The target is a peptidase from Pseudomonas, possibly a single domain of it: MRRIQPNQELSRKLEIIGSKLELAANDALGQAKEYQGAELIEVLKLITKLYEDVARLKVISEELKQRDCED

The starting binder is a nanobody (VHH), numbered sequentially along its chain: QVQLVESGGGSVQAGGSLRLSCAASGSVSGIRLLGWFRQAPGKEREGVAALLVIVGAAYYANSVKGRFTVSLDNAKNTVYLQMNSLKPEDTALYYCAASVLPRGSYSGADDFEYWGQGTQVTVSA

This is the structural model for those sequences.
Amino acid sequence: MRRIQPNQELSRKLEIIGSKLELAANDALGQAKEYQGAELIEVLKLITKLYEDVARLKVISEELKQRDCED
Amino acid sequence: QVQLVESGGGSVQAGGSLRLSCAASGSVSGIRLLGWFRQAPGKEREGVAALLVIVGAAYYANSVKGRFTVSLDNAKNTVYLQMNSLKPEDTALYYCAASVLPRGSYSGADDFEYWGQGTQVTVSA
């Protein structure tokens, strides 16, 4: 039986989560057009945090892949 | 510790155009949200345009949509507001504002942290 690399499996799961989060963030960008004034600003701050989490997940996923390659 | 300085205000006739500039200096790499606001005499300050820096998405108040365009020149750390088809009701003191990411909260209750001193725009009939 082949050994499963734990970091490689976690990296794939995080890639899937990141992709779903990015799709949700993209949908939120479109929905933000329905807001005005102070509510719009609050929504945009939340959307910014979503995209930053997506970016962070991509970095972590890539680092996990690199650890398995160095093994 | 972001400093914002607006310029480009002035007087124009209705139908005219102006371009406002907002030069940012200091710790600018942390800026996440940029905005243009305006305040007419006797009125509350209102948002005019906003720019999400991470994806370059722009949003506009309904009263200026189609007439105003916001853009960012990263090389100069400068935000622009192009104002076309100006109307007398666009007369106001215009402010540039910047927000860094709020720590640990989705509340969104924080105002923009950094503001310029404003530049006057006057549109005559």
């Amino acid at each position: 039986m082949r050994r499963i690399q734990p970091n490689q499996e976690l990296s794939r799961k995080l890639e899937i989560i990141g992709s779903k989060l990015e799709l949700a963030a993209n949908d939120a960008l479109g929905q933000a057009k329905e807001y005005q004034g102070a509510e719009l600003i609050e929504v945009l701050k939340l959307i910014t945090k979503l995209y930053e989490d997506v970016a962070r997940l991509k970095v972590i996923s890539e680092e996990l892949k690199q650890r398995d390659c160095e093994d | 510790q972001v400093q914002l300085v607006e310029s480009g205000g002035g007087s124009v006739q209705a139908g005219g155009s102006l371009r406002l500039s907002c030069a940012a200096s200091g710790s600018v790499s942390g800026i996440r949200l940029l905005g243009w606001f305006r305040q007419a005499p006797g009125k509350e300050r209102e948002g005019v345009a906003a720019l999400l820096v991470i994806v370059g998405a722009a949003y506009y108040a309904n009263s200026v949509k189609g007439r105003f365009t916001v853009s960012l020149d990263n090389a100069k750390n400068t935000v622009y507001l192009q104002m076309n088809s100006l109307k007398p009701e666009d007369t106001a003191l215009y402010y540039c504002a910047a927000s860094v990411l709020p720590r640990g909260s989705y509340s969104g209750a924080d105002d923009f942290e950094y503001w310029g001193q404003g530049t006057q725009v006057t549109v005559s009939a």

All structures and binding outcomes here are computer predictions rather than measurements.

## Variant 1: L101→D

L101, in the binder's CDR3, rests against T48 of the target. With aspartate in its place, predicted binding is stronger, and this variant becomes the parent. D101 only grazes the target's K45, while the binder's Y106, which began against target L46 and K49, now meets E42. An acid may suit this lysine-bearing stretch of helix, though the gain could also come from the loop settling differently.

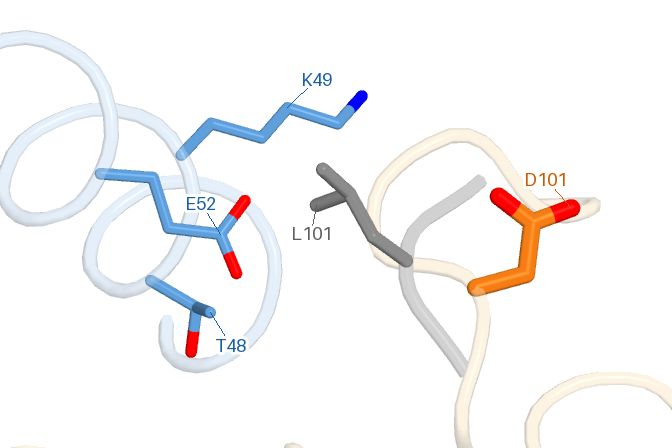
L101→D near target T48, K49 and E52, with the old side chain in gray, the new one in orange and target residues in blue. Here and below, any dashes link polar atoms that lie close in one sampled model; the discussion ignores those that don't recur across predictions.

## Variant 2: G104→H

G104 in CDR3 lightly brushes the target's K45. Substituting histidine leaves predicted binding about the same, and the parent stays. H104 finds no lasting partner on the target, so the ring seems to be tolerated without contributing.

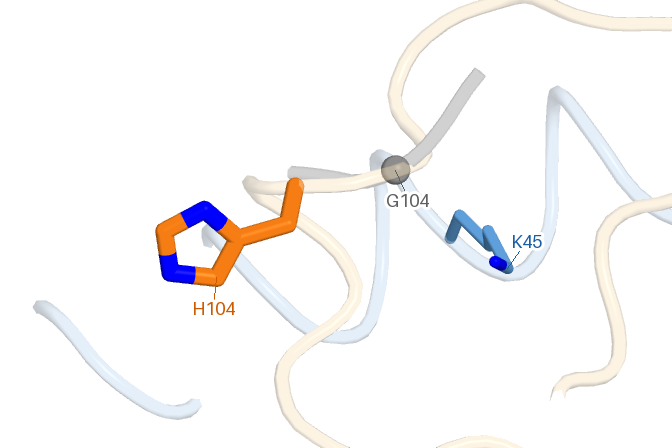
G104→H, shown with target K45.

## Variant 3: D111→W

D111 in CDR3 lies against target I41 and K45, holding the lysine through both a salt bridge and a backbone hydrogen bond. Tryptophan is predicted to weaken binding greatly and is rejected. The model cannot place this variant reliably, so there are no new contacts to read. Losing the charge pair is a likely cause, and the bulky indole may add to the damage.

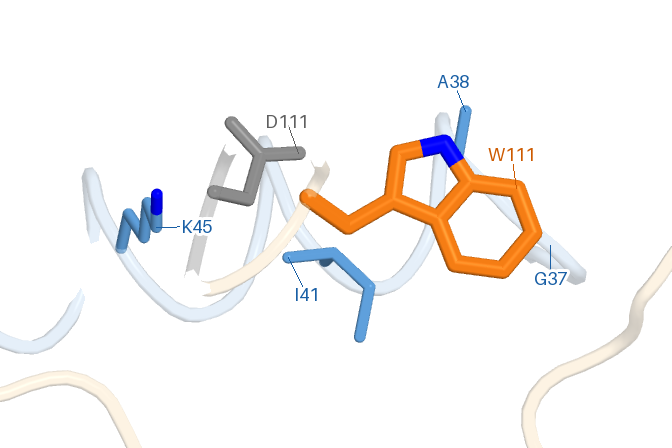
D111→W, shown with target G37, A38, I41 and K45.

## Variant 4: F112→W

The neighboring CDR3 residue, F112, covers the target's I41. Predicted binding is weaker with tryptophan, so phenylalanine stays. W112 still reaches I41, but a hydrogen bond from the binder's S99 to target K45 disappears. The larger ring gains no new partner and may disturb the loop around it.

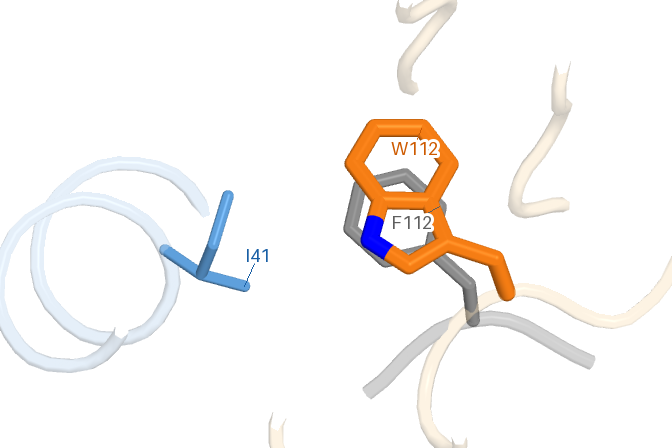
F112→W, shown with target I41.

## Variant 5: R32→Y and S105→Q

R32 in CDR1 leans on target T48 and E52 and forms a salt bridge with the glutamate, whereas S105 in CDR3 has no consistent contact. Together, the two substitutions make predicted binding much weaker, and neither is kept. No dependable bound arrangement emerges. Removing the salt bridge is the more obvious suspect, but the pair does not separate the two effects.

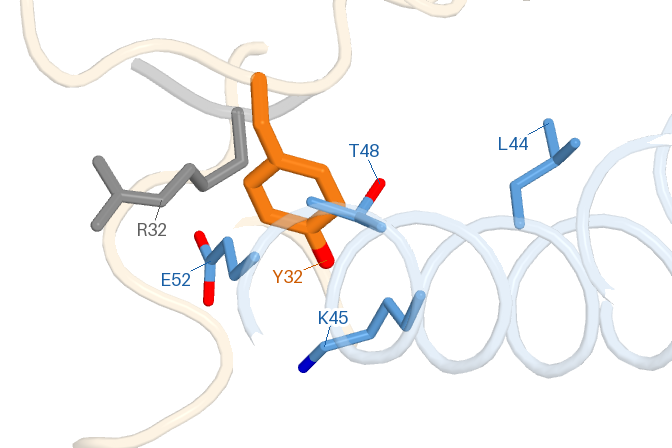
R32→Y, one of the two substitutions, shown with target L44, K45, T48 and E52.

## Variant 6: I54→P

I54 in CDR2 sits against the ring of the target's Y51. Proline here is predicted to weaken binding sharply and is discarded. The variant has no well-defined position on the target. Proline removes the backbone NH and restricts the backbone angles, which may be incompatible with this part of the loop.

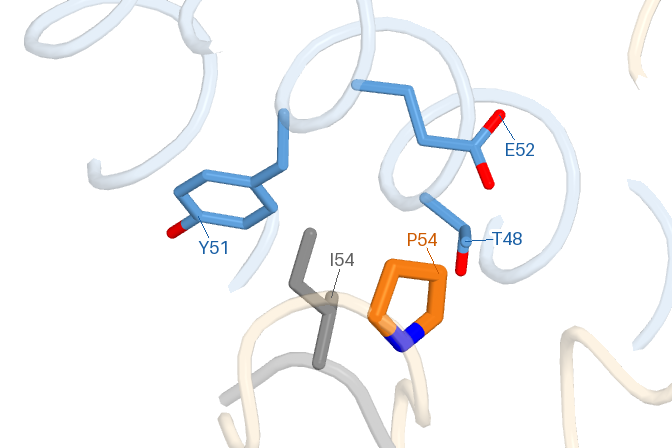
I54→P, shown with target T48, Y51 and E52.

## Variant 7: Y106→L

In the parent, Y106 of CDR3 lies against the target's E42. With leucine, predicted binding is far weaker, and the parent is unchanged. The modelled complex is too uncertain to interpret. A branched, nonpolar side chain may fit poorly in this loop or beside the charged glutamate, though the contacts cannot establish that.

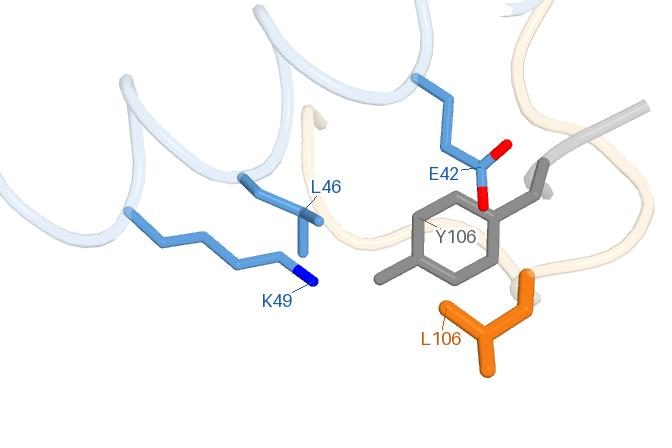
Y106→L, shown with target E42, L46 and K49.

## Variant 8: I54→V

This substitution shortens I54, the CDR2 residue against target Y51, by one carbon. Predicted binding is essentially unchanged, and isoleucine is retained. V54 keeps the contact with Y51. Set beside the proline result, this suggests that either branched hydrophobic residue will serve, and that proline's problem lies more in its backbone than in its size.

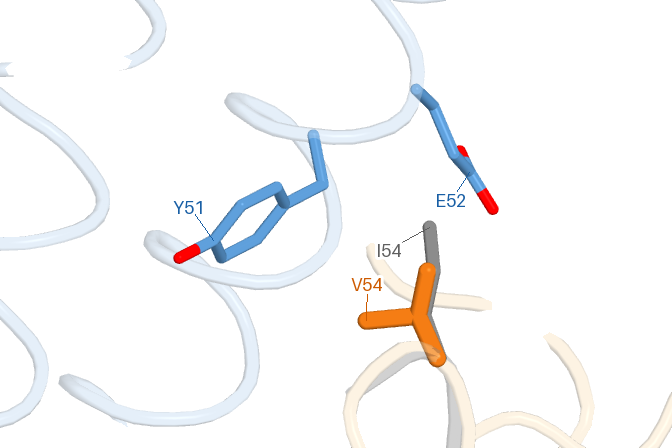
I54→V, shown with target Y51 and E52.

## Variant 9: E113→Q

E113 in CDR3 makes a second salt bridge to the target's K45. Neutral glutamine has little effect on predicted binding and is not adopted. Q113 makes no persistent contact, the hydrogen bonds from binder S99 and the D111 backbone to K45 are lost, and Y106 leaves target E42. D111 also ends up near the like-charged E42. The contacts do not explain why all this costs so little, but the E113 salt bridge appears dispensable.

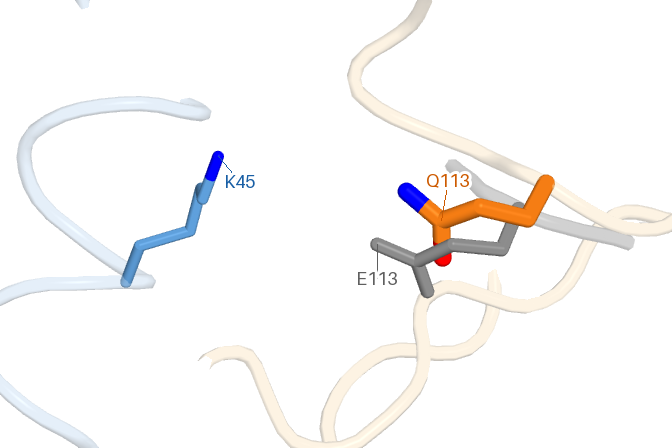
E113→Q, shown with target K45.

## Variant 10: V55→P and Y106→G

V55 in CDR2 touches target L29 and Y51, and Y106 in CDR3 touches E42. The pair of substitutions is predicted to strengthen binding, and both pass into the new parent. P55 keeps the valine's two partners, G106 only skims E42, and the binder's S99 loses its hydrogen bond to K45.

Proline may steady CDR2 while still offering a nonpolar surface, and glycine may give CDR3 a freedom that leucine could not. Neither can be credited alone. The tyrosine is evidently not essential in this combination.

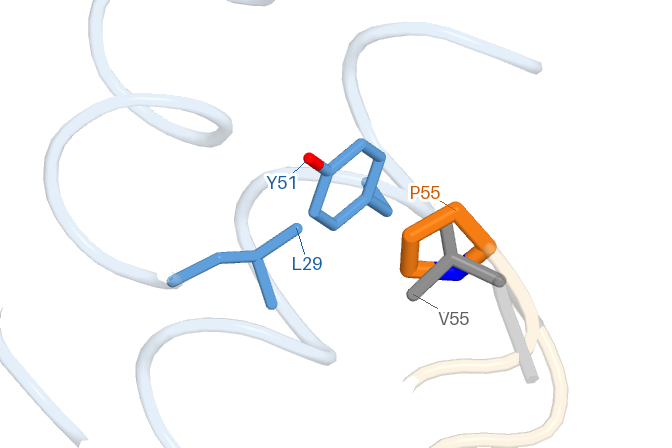
V55→P, one of the two substitutions, shown with target L29 and Y51.

## Variant 11: P102→G

P102 in CDR3 rests on the target's T48. Predicted binding holds about level with glycine, and the parent keeps its proline. G102 makes glancing contact with target T48, K49 and E52. The binder's D101 comes close to the like-charged E52, and R32 no longer lies snugly against that glutamate. The loop seems able to absorb these shifts without the proline ring.

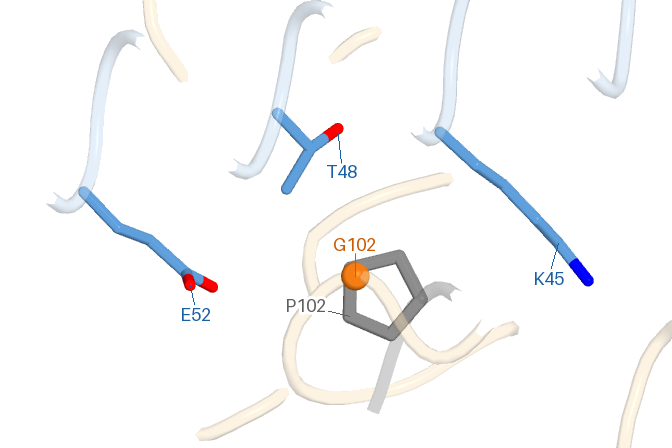
P102→G, shown with target K45, T48 and E52.

## Variant 12: P55→N

The parent's P55 nestles against target L29 and Y51. Asparagine gives weaker predicted binding, so proline remains. N55 makes only faint contact with either residue. Valine and proline both engage this leucine and aromatic ring, which suggests that the patch prefers a compact nonpolar side chain to a polar amide.

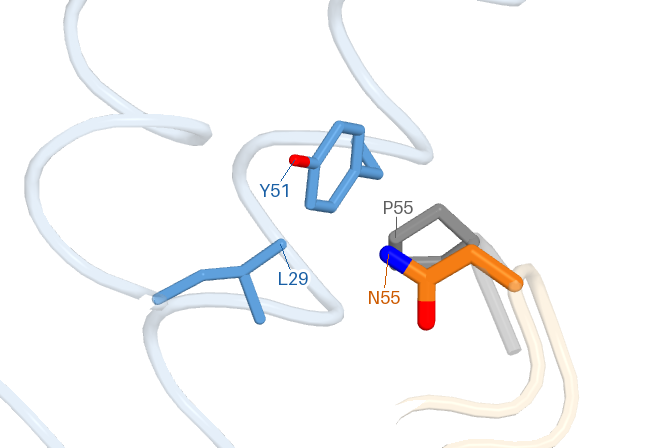
P55→N, shown with target L29 and Y51.

## Variant 13: S99→L

S99, near the start of CDR3, has no stable contact with the target in the current parent. Leucine is predicted to strengthen binding, making this variant the parent. L99 lies along the target's K45, while the binder's D111 gives up its contact with I41. Lysine has a long hydrocarbon stem beneath its charge, and leucine plausibly covers that stem while leaving the tip to pair with D111.

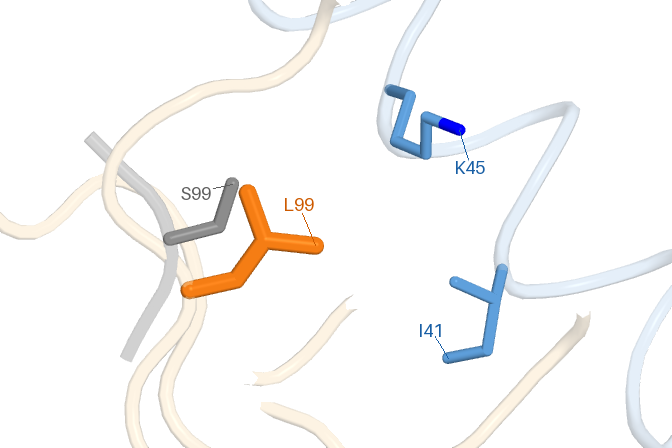
S99→L, shown with target I41 and K45.

## Variant 14: A58→T

A58 in CDR2 is at the very edge of contact with the target's K33. Threonine makes no appreciable difference to predicted binding and is not carried forward. T58 gains a backbone hydrogen bond with K33. Such a bond at the rim of the interface may do little more than replace one to water.

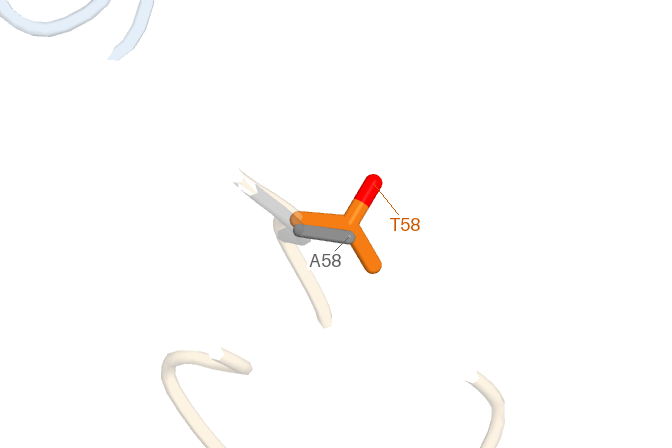
A58→T, with no target residue near enough to be drawn.

## Variant 15: R32→T and L52→A

R32 in CDR1 touches target T48 and pairs with E52, while L52 in CDR2 fits against target I47 and T48. Shortening both weakens predicted binding, and the parent stands. T32 still meets T48 but has no salt bridge, and A52 falls out of contact. New contacts form from binder Y59 to target L29 and from binder R103 to target D53, apparently without making up the difference. The lost charge pair, the lost hydrophobic contact or both could be responsible.

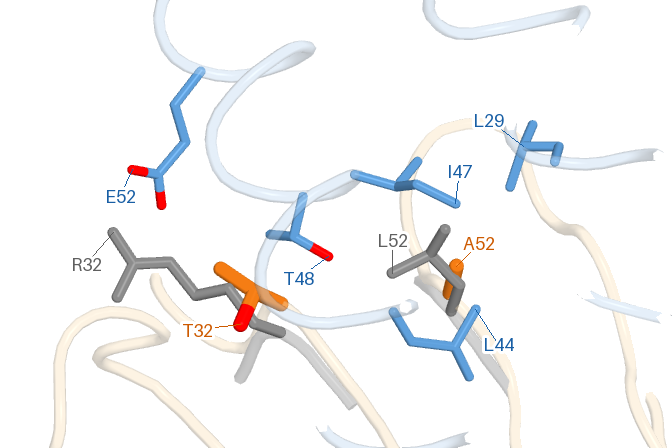
R32→T and L52→A, shown with target L29, L44, I47, T48 and E52.

## Variant 16: A50→R

A50 in CDR2 just reaches target I41 and L44. Predicted binding is much weaker with arginine, which is rejected. R50 presses against target L40, I41 and L44, and the binder's L52 also picks up L44. Elsewhere, binder N62 loses its backbone hydrogen bond and close fit to target Q36, and G104 loses its backbone hydrogen bond to K45. A long, charged side chain wedged against this hydrophobic patch probably pushes the rest of the interface out of position.

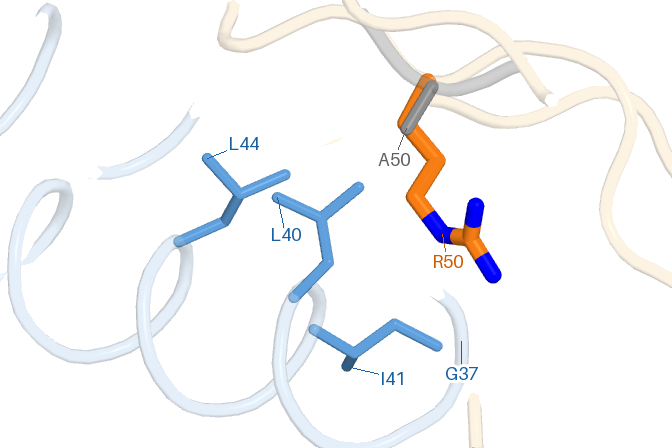
A50→R, shown with target G37, L40, I41 and L44.

## The final design and the target's preferences

The best design is variant 13, which carries V55→P, S99→L, L101→D and Y106→G. Its predicted binding is much stronger than that of the starting nanobody, although the modelled interface is only moderately certain.

Its sequence is: QVQLVESGGGSVQAGGSLRLSCAASGSVSGIRLLGWFRQAPGKEREGVAALLVIPGAAYYANSVKGRFTVSLDNAKNTVYLQMNSLKPEDTALYYCAALVDPRGSGSGADDFEYWGQGTQVTVSA

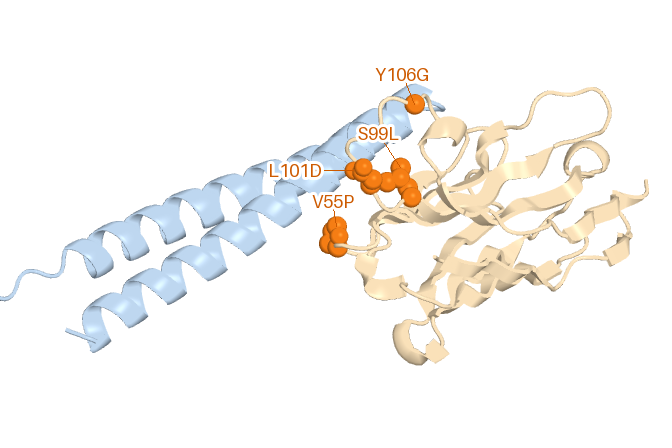
The whole final complex, with the target in pale blue, the binder in pale orange and the side chains that differ from the start as orange spheres.

The predictions favor nonpolar side chains of the right size against the target's hydrophobic helical surface. Binder P55 and I54 cover target L29 and Y51, with valine equally acceptable at 54. Binder L52 meets target I47 and T48, L33 meets L44, and F112 meets I41. Binder Y59 spans target A32, K33, L40 and L44 and hydrogen-bonds to the L29 backbone, while framework residues Y60 and N62 hold the target's loop residue Q36. L33, Y59, Y60 and N62 were never varied, so their importance is inferred from contacts alone.

Among the charged sites, the predictions favor engaging target K45 with both an acid at binder position 111 and a leucine at 99. They also favor aspartate over leucine at 101, and support keeping R32 opposite target E52, although R32 was only ever changed alongside another residue. Glycine at 106 is favored in combination with proline at 55. Positions 58, 102, 104 and 113 tolerate the substitutions tried but gain nothing from them.

The predictions argue against a large charged residue at binder position 50, tryptophan at 111 or 112, proline at 54, a polar amide at 55 and leucine at 106. Extra contacts alone do not improve predicted binding, which does best when side chains match the local chemistry and leave the main anchors in place.